# Side-chain changes in a minibinder against NatE

A phenylalanine on a helix of NatE, an N-terminal methionine N(alpha)-acetyltransferase from Ecdysozoa, borders a hydrophobic groove beside an exposed strand edge. A 66-residue minibinder is modelled pairing its first strand with that edge and laying a long loop over the neighbouring surface.

Target sequence: MAPSENAENVANDNSKNQCEINGEPFVMKNEPREARCVGRCDMELGDVTHHNVEQLRRLNQAVFPVAYNDKFYKEIVTAGELAKLAYFNDIVVGGVCCRIDTQNGIRRLYIMTLGTLAPYRRLGIGTMLLEHVFVLCDKDPTIDNIYLHVQVFFQI

Starting binder: MPKKAGIRNLADGVYEVTFDWRTRRFTARNLRTGEVYEGDLDNPEDFDVDEQNINEVTEETIRRLQ

All structures and binding effects here are computed, and none of the binders has been made or assayed. Residues cited with numbers of 63 and above belong to the target, and the rest to the binder. Each step modifies the current lead, initially the starting binder, and changes are carried forward only where stated.

## Step 1. Asp50→Leu

Binder Asp50 hydrogen-bonds to target Arg122, Gly126 and Thr127 and rests against Gly124. For the leucine variant, the predicted strength of binding persists. The binder shifts, and Leu50 leaves these partners and merely grazes Val150. New packing elsewhere, including Phe19 against Leu130, may offset the loss.

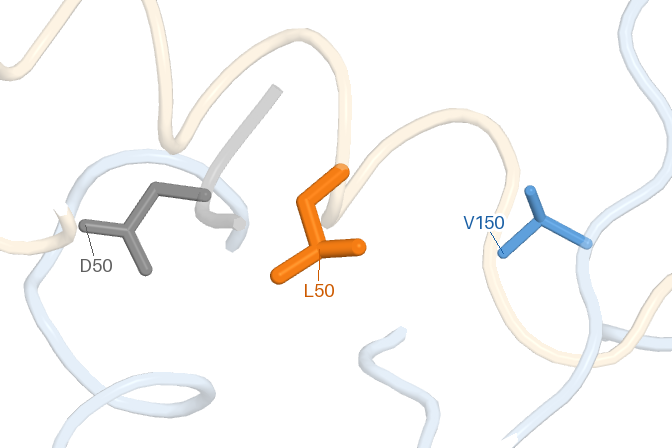
Asp50→Leu near target Val150, with the old binder overlaid on the new pose, the old side chain gray, the new one orange and target residues blue. Dashes in these pictures mark polar contacts in a single prediction; the text counts only contacts that most of the models share.

## Step 2. Asp12→Thr, Tyr15→Arg and Asn53→Arg

Asp12 touches target Phe153, Tyr15 lies against Val152, and Asn53 contacts Val63 and Phe64. Predicted binding by this variant resembles that of the current lead. Thr12 adds Val152 and Phe154, while Arg15 keeps its backbone pairing but loses Val152. Arg53 approaches the like-charged Arg121, so gains and penalties may cancel.

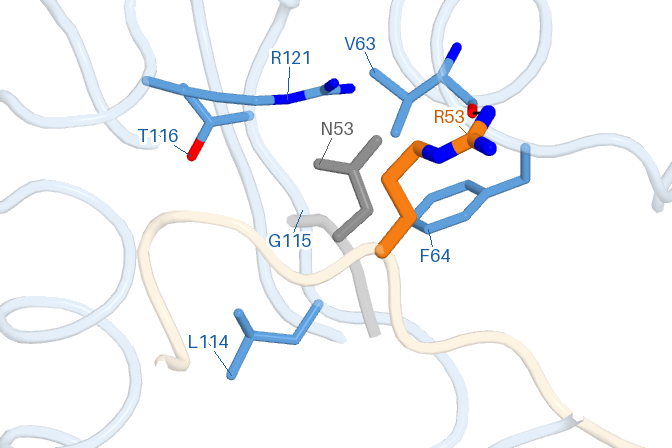
Asn53→Arg with target Val63, Phe64 and Arg121.

## Step 3. Val49→Asn

Val49, in the binder's long loop, rests on target Gly126. By the model's reckoning, the asparagine variant is as good a binder as the current lead. Asn49 hydrogen-bonds to the Gly126 backbone, apparently an even trade for the nonpolar contact.

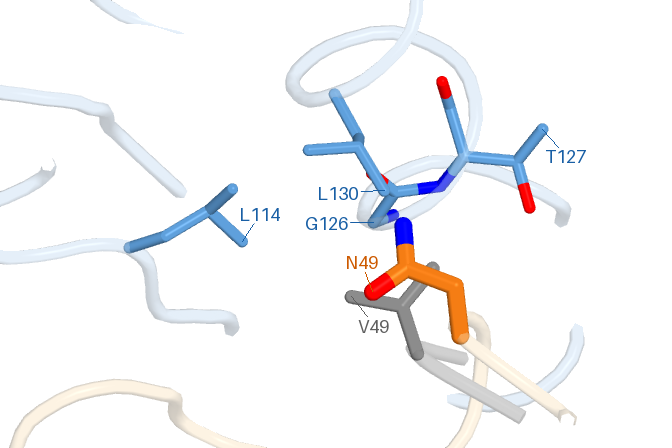
Val49→Asn with target Leu114, Gly126, Thr127 and Leu130.

## Step 4. Met1→Tyr, Val14→Asn and Ile54→Val

Met1 has no stable partner, Val14 skims target Val150 and Gln151, and Ile54 sits against Leu114 and Leu148. This variant, set against the current lead, is predicted to be an equivalent binder. Tyr1 and Asn14 are peripheral. Val54 loses a backbone hydrogen bond to Leu114 but still reaches both leucines, which may suffice.

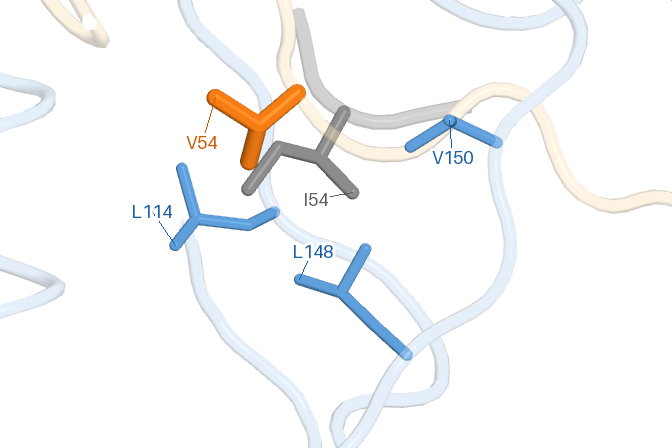
Ile54→Val with target Leu114, Leu148 and Val150.

## Step 5. Phe19→Trp, Arg24→Lys and Ile54→Val

Phe19 contacts target Ile146 and Leu148, Arg24 forms a salt bridge with Glu131, and Ile54 meets Leu114 and Leu148. In essence, these changes leave computed binding where it is. The larger Trp19 also reaches Ile111, Leu130 and Phe134, perhaps compensating as Lys24 gives up the salt bridge and Val54 its packing against Leu114.

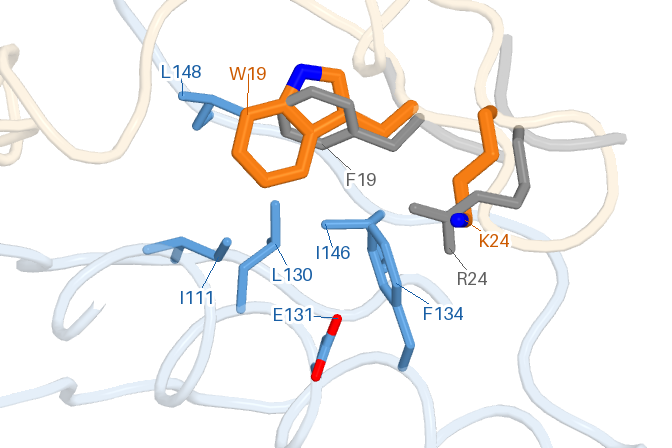
Phe19→Trp and Arg24→Lys with target Ile111, Leu130, Glu131 and Phe134.

## Step 6. Pro2→Ala

Pro2, near the binder's N terminus, makes no lasting contact with the target. For the alanine variant, modelled binding strength holds steady. Ala2 likewise finds no partner, as expected of a position outside the interface.

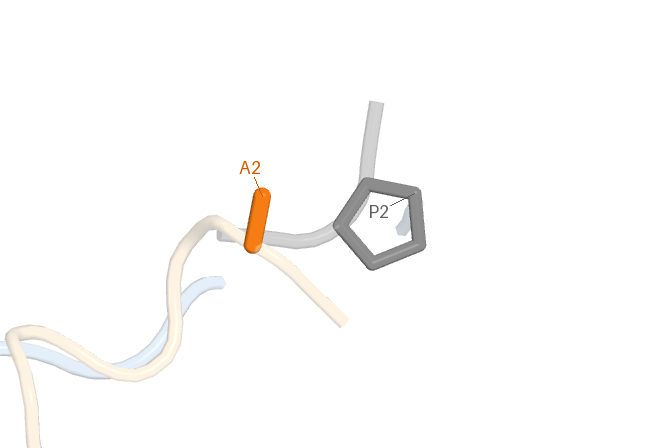
Pro2→Ala, with the old binder overlaid on the new pose and no target residue near enough to draw.

## Step 7. Val57→Arg

Loop residue Val57 has no consistent target partner in the current lead. Binding by the arginine variant is expected to match that of the lead. Arg57 only brushes Val66, Tyr68, Tyr110 and His149, probably too lightly to matter.

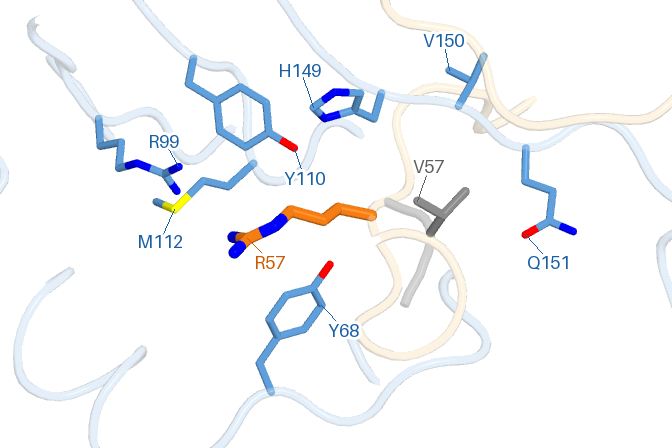
Val57→Arg with target Tyr68, Tyr110 and His149.

## Step 8. Asp12→Glu

Asp12, in the loop before the binder's first strand, touches target Phe153. By the model's reckoning, the glutamate variant is a stronger binder than the current lead, and the change is carried forward.

Glu12 contacts both Phe153 and Phe154, plausibly helped by its extra methylene group. Further along the strand, Val17 gains Val150, and Phe19 gains Ile111 and Leu130. Aspartate also reaches Phe154 in steps 1 and 6, so that contact alone is an incomplete explanation.

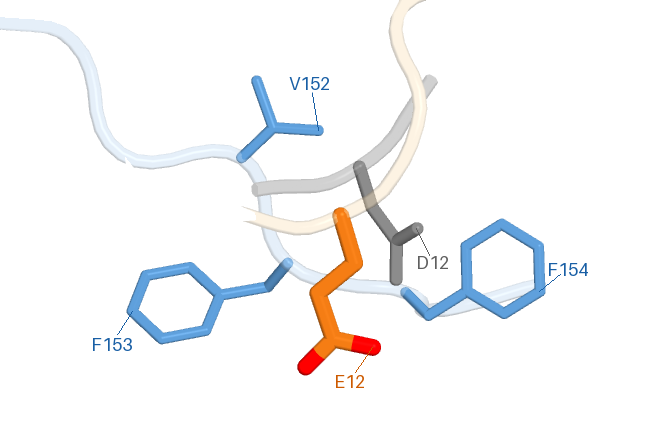
Asp12→Glu with target Val152, Phe153 and Phe154.

## Step 9. Thr18→Ile, Leu41→Gln and Glu56→Tyr

Thr18 touches target Asn145, and Leu41 touches Phe134. Glu56 now lies against Tyr68, Tyr110 and Met112 and forms a salt bridge with Arg99. This variant, set against the current lead, is a weaker binder in the model. Ile18 retains Asn145, but Gln41 scarcely reaches Phe134, and Tyr56 trades the glutamate's partners for glancing contact with Val66 and His149. Either loss could contribute, and their effects cannot be separated.

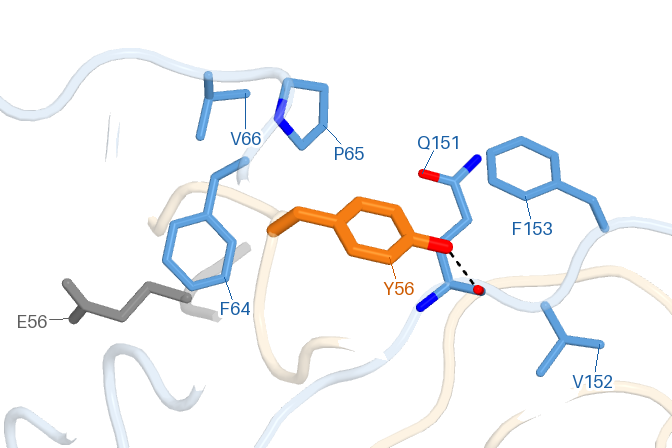
Glu56→Tyr near target Phe64, Pro65 and Val66, with the old binder overlaid on the new pose.

## Step 10. Asn53→Gln

Asn53 contacts target Val63, Phe64 and Gly115 and hydrogen-bonds to the Thr116 backbone. Essentially, Asn53→Gln pushes predicted binding neither up nor down. The longer amide exchanges Gly115 for Arg121 but keeps the other interactions, which probably explains the tolerance.

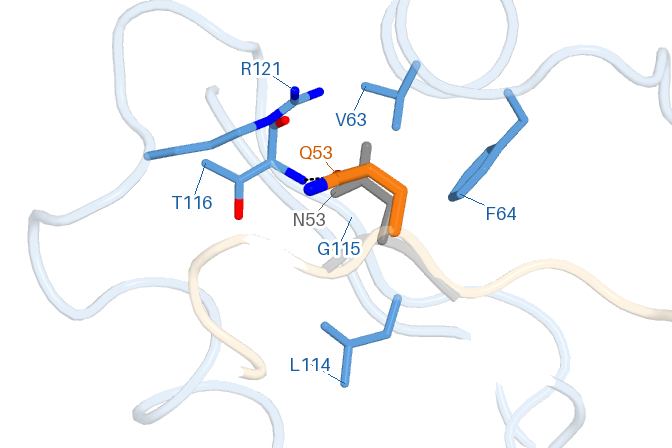
Asn53→Gln with target Val63, Phe64, Thr116 and Arg121.

## Step 11. Phe19→Tyr

Phe19 occupies the groove lined by target Ile111, Leu130, Phe134, Ile146 and Leu148. For the tyrosine variant, the predicted strength of binding shrinks. Tyr19 keeps the backbone pairing with Ile146 but loses Ile111. Since tryptophan is accommodated in step 5, the likely cost is a hydroxyl group in nonpolar surroundings, more than bulk.

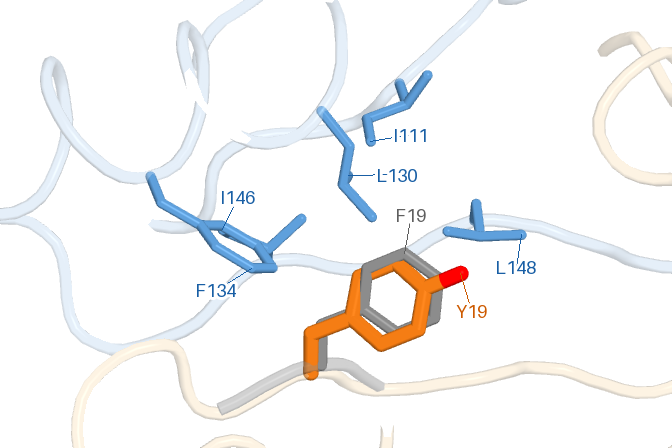
Phe19→Tyr with target Ile111, Leu130, Phe134, Ile146 and Leu148.

## Step 12. Leu10→Trp, Val57→Leu and Ile62→His

Leu10 grazes target Val152, while Val57 now rests on His149, which Ile62 only just reaches. Computed binding by this variant resembles that of the current lead. Trp10 stays peripheral, Leu57 keeps His149, and His62 has no regular partner. The one substantial contact thus passes to a similar side chain, which may be why little changes.

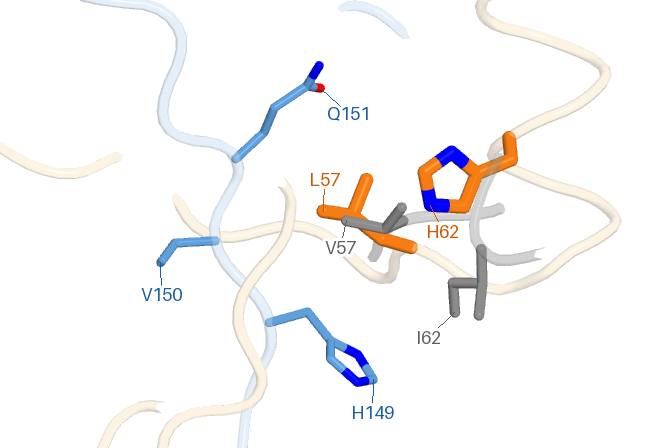
Val57→Leu and Ile62→His with target His149, Val150 and Gln151.

## Step 13. Trp21→Ile

Trp21 spans target Phe134, Cys137, Asp138 and the stretch from Ile143 to Ile146. By the model's reckoning, the isoleucine variant binds as well as the current lead. Ile21 retains Cys137, Ile143, Asn145 and Ile146, suggesting that a smaller hydrophobic group can cover the essential part of this patch.

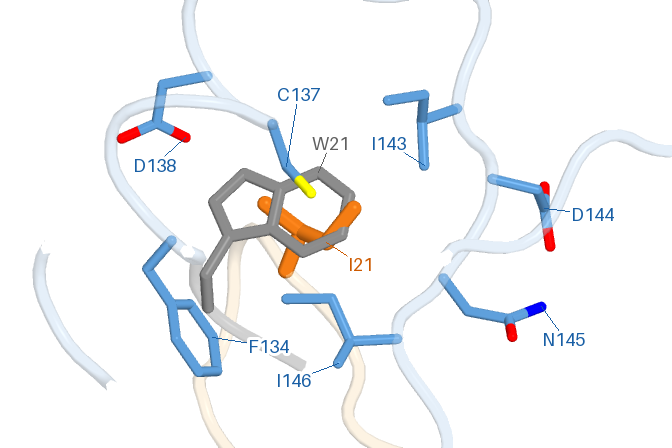
Trp21→Ile with target Phe134, Cys137, Ile143 and Ile146.

## Step 14. Ala11→Pro, Phe19→Leu and Glu56→Pro

Ala11 skims target Val152, Phe19 fills the groove, and Glu56 engages Tyr68, Arg99, Tyr110 and Met112. This variant, set against the current lead, is predicted to be a stronger binder, and all three changes are carried forward.

Pro11 remains marginal, and Leu19 keeps Phe134, Ile146 and Leu148. Pro56 forgoes the salt bridge and settles against Phe64, Val66 and Tyr68, a surface suited to its nonpolar ring. The prolines may also stiffen their loops and lower the cost of ordering them, but no single change can be credited.

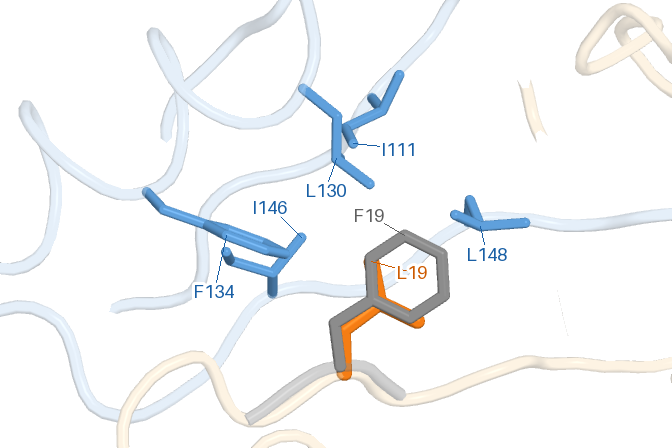
Phe19→Leu with target Phe134, Ile146 and Leu148.

## Step 15. Leu10→Ile, Leu19→Phe and Trp21→Phe

Leu10 now lies against target Val152, Leu19 sits in the groove, and Trp21 covers the patch beside it. Predicted binding by this variant trails that of the current lead. Ile10 keeps Val152 and Phe19 regains Leu130, but Phe21 loses Asp138 and the Ile143 to Asn145 loop. Isoleucine retains much of that loop contact in step 13, so its loss may matter, although the other changes could be responsible.

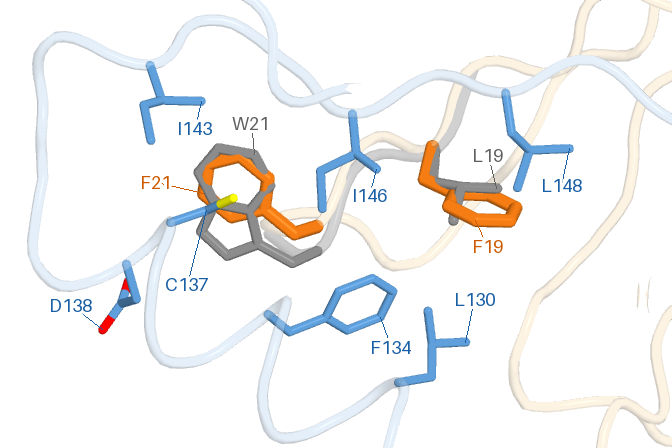
Trp21→Phe and Leu19→Phe with target Leu130, Phe134, Cys137 and Ile146.

## Step 16. Leu10→Ala, Glu12→Asp and Asn53→Gln

Leu10 contacts target Val152, Glu12 meets Phe153 and Phe154, and Asn53 engages Val63, Gly115 and Thr116. Taken together, these changes push modelled binding downward. Ala10 hardly reaches Val152, and Gln53 leaves its site for Arg121. Asp12 keeps both phenylalanines but reverses the favorable change of step 8. Any of the three may contribute, though Gln53 alone is tolerated in step 10.

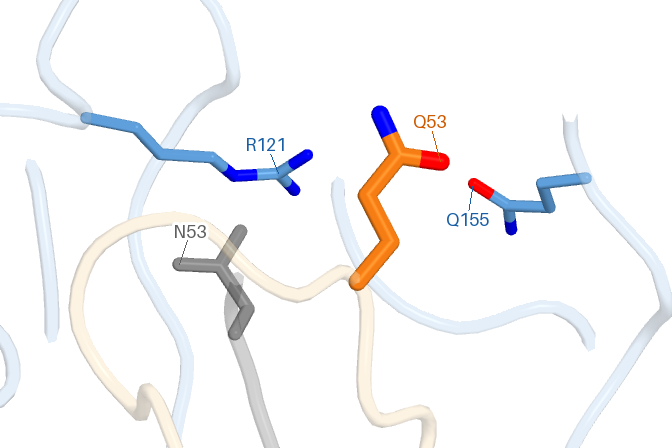
Asn53→Gln near target Arg121 and Gln155, with the old binder overlaid on the new pose.

## Step 17. Asn55→Asp

Asn55, in the long loop, rests on target Pro65. Predicted binding by the aspartate variant surpasses that of the current lead, and the change is carried forward. Asp55 touches Phe64 as well as Pro65, while Ile7 gains Val150 and Val49 gains Leu114. The loop may seat more closely, but the new charge forms no salt bridge, and the contacts do not explain its role.

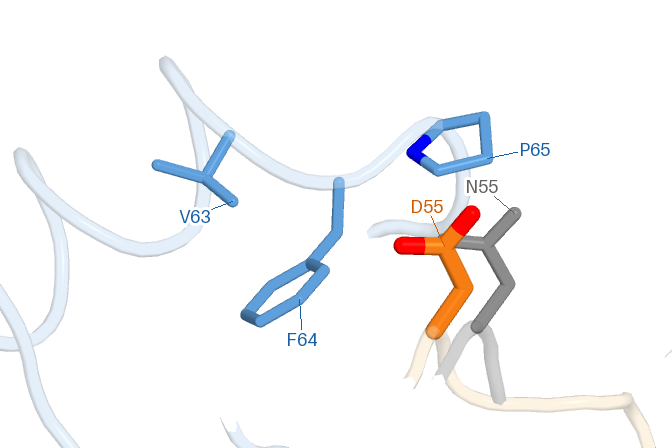
Asn55→Asp with target Val63, Phe64 and Pro65.

## Step 18. Val57→Asn

Val57 lies against His149 on the target's edge strand. By the model's reckoning, the asparagine variant is a weaker binder than the current lead. Asn57 moves to Pro65 and Val66, and its neighbours Pro56 and Thr58 both lose Val66. A nonpolar residue on His149 may help position this loop. That fits the tolerance of leucine, while arginine is neutral in a design that lacks this contact.

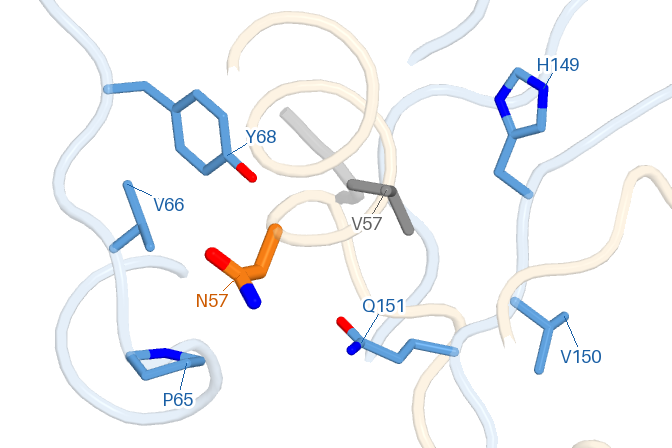
Val57→Asn with target Pro65, Val66 and His149.

## The resulting design and what the target favors

The best design is that of step 17, which is predicted to bind far better than the start. It carries Ala11→Pro, Asp12→Glu, Phe19→Leu, Asn55→Asp and Glu56→Pro.

Final binder: MPKKAGIRNLPEGVYEVTLDWRTRRFTARNLRTGEVYEGDLDNPEDFDVDEQNIDPVTEETIRRLQ

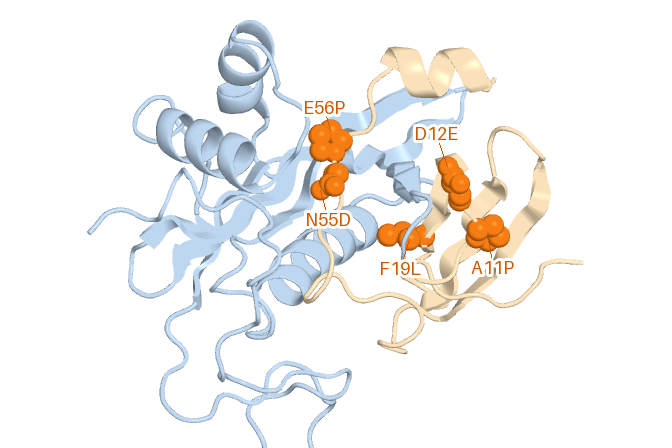
The whole final complex, with the target pale blue, the binder pale orange and side chains that differ from the start as orange spheres.

The predictions favor a binder strand whose backbone, at Gly13, Tyr15, Val17 and Leu19, pairs with target Val152, Val150, Leu148 and Ile146. Hydrophobic side chains at binder positions 17, 19, 21, 41 and 54 cover the adjoining surface around Phe134 and Leu148, with some latitude in size. At position 12, beside Phe153 and Phe154, glutamate is preferred to aspartate.

In the long loop, the models favor aspartate at 55 against Phe64 and Pro65, and an aliphatic residue at 57 against His149. Proline at 56 fits the neighbouring nonpolar patch, although its benefit appears only in combination. The hydrogen bonds of Asp50 and the salt bridge of Arg24 seem replaceable when other packing compensates.

The predictions argue against tyrosine at 19 and asparagine at 57. Less certainly, because the evidence comes from combined changes, they disfavor glutamine at 41, tyrosine at 56, phenylalanine at 21 and alanine at 10.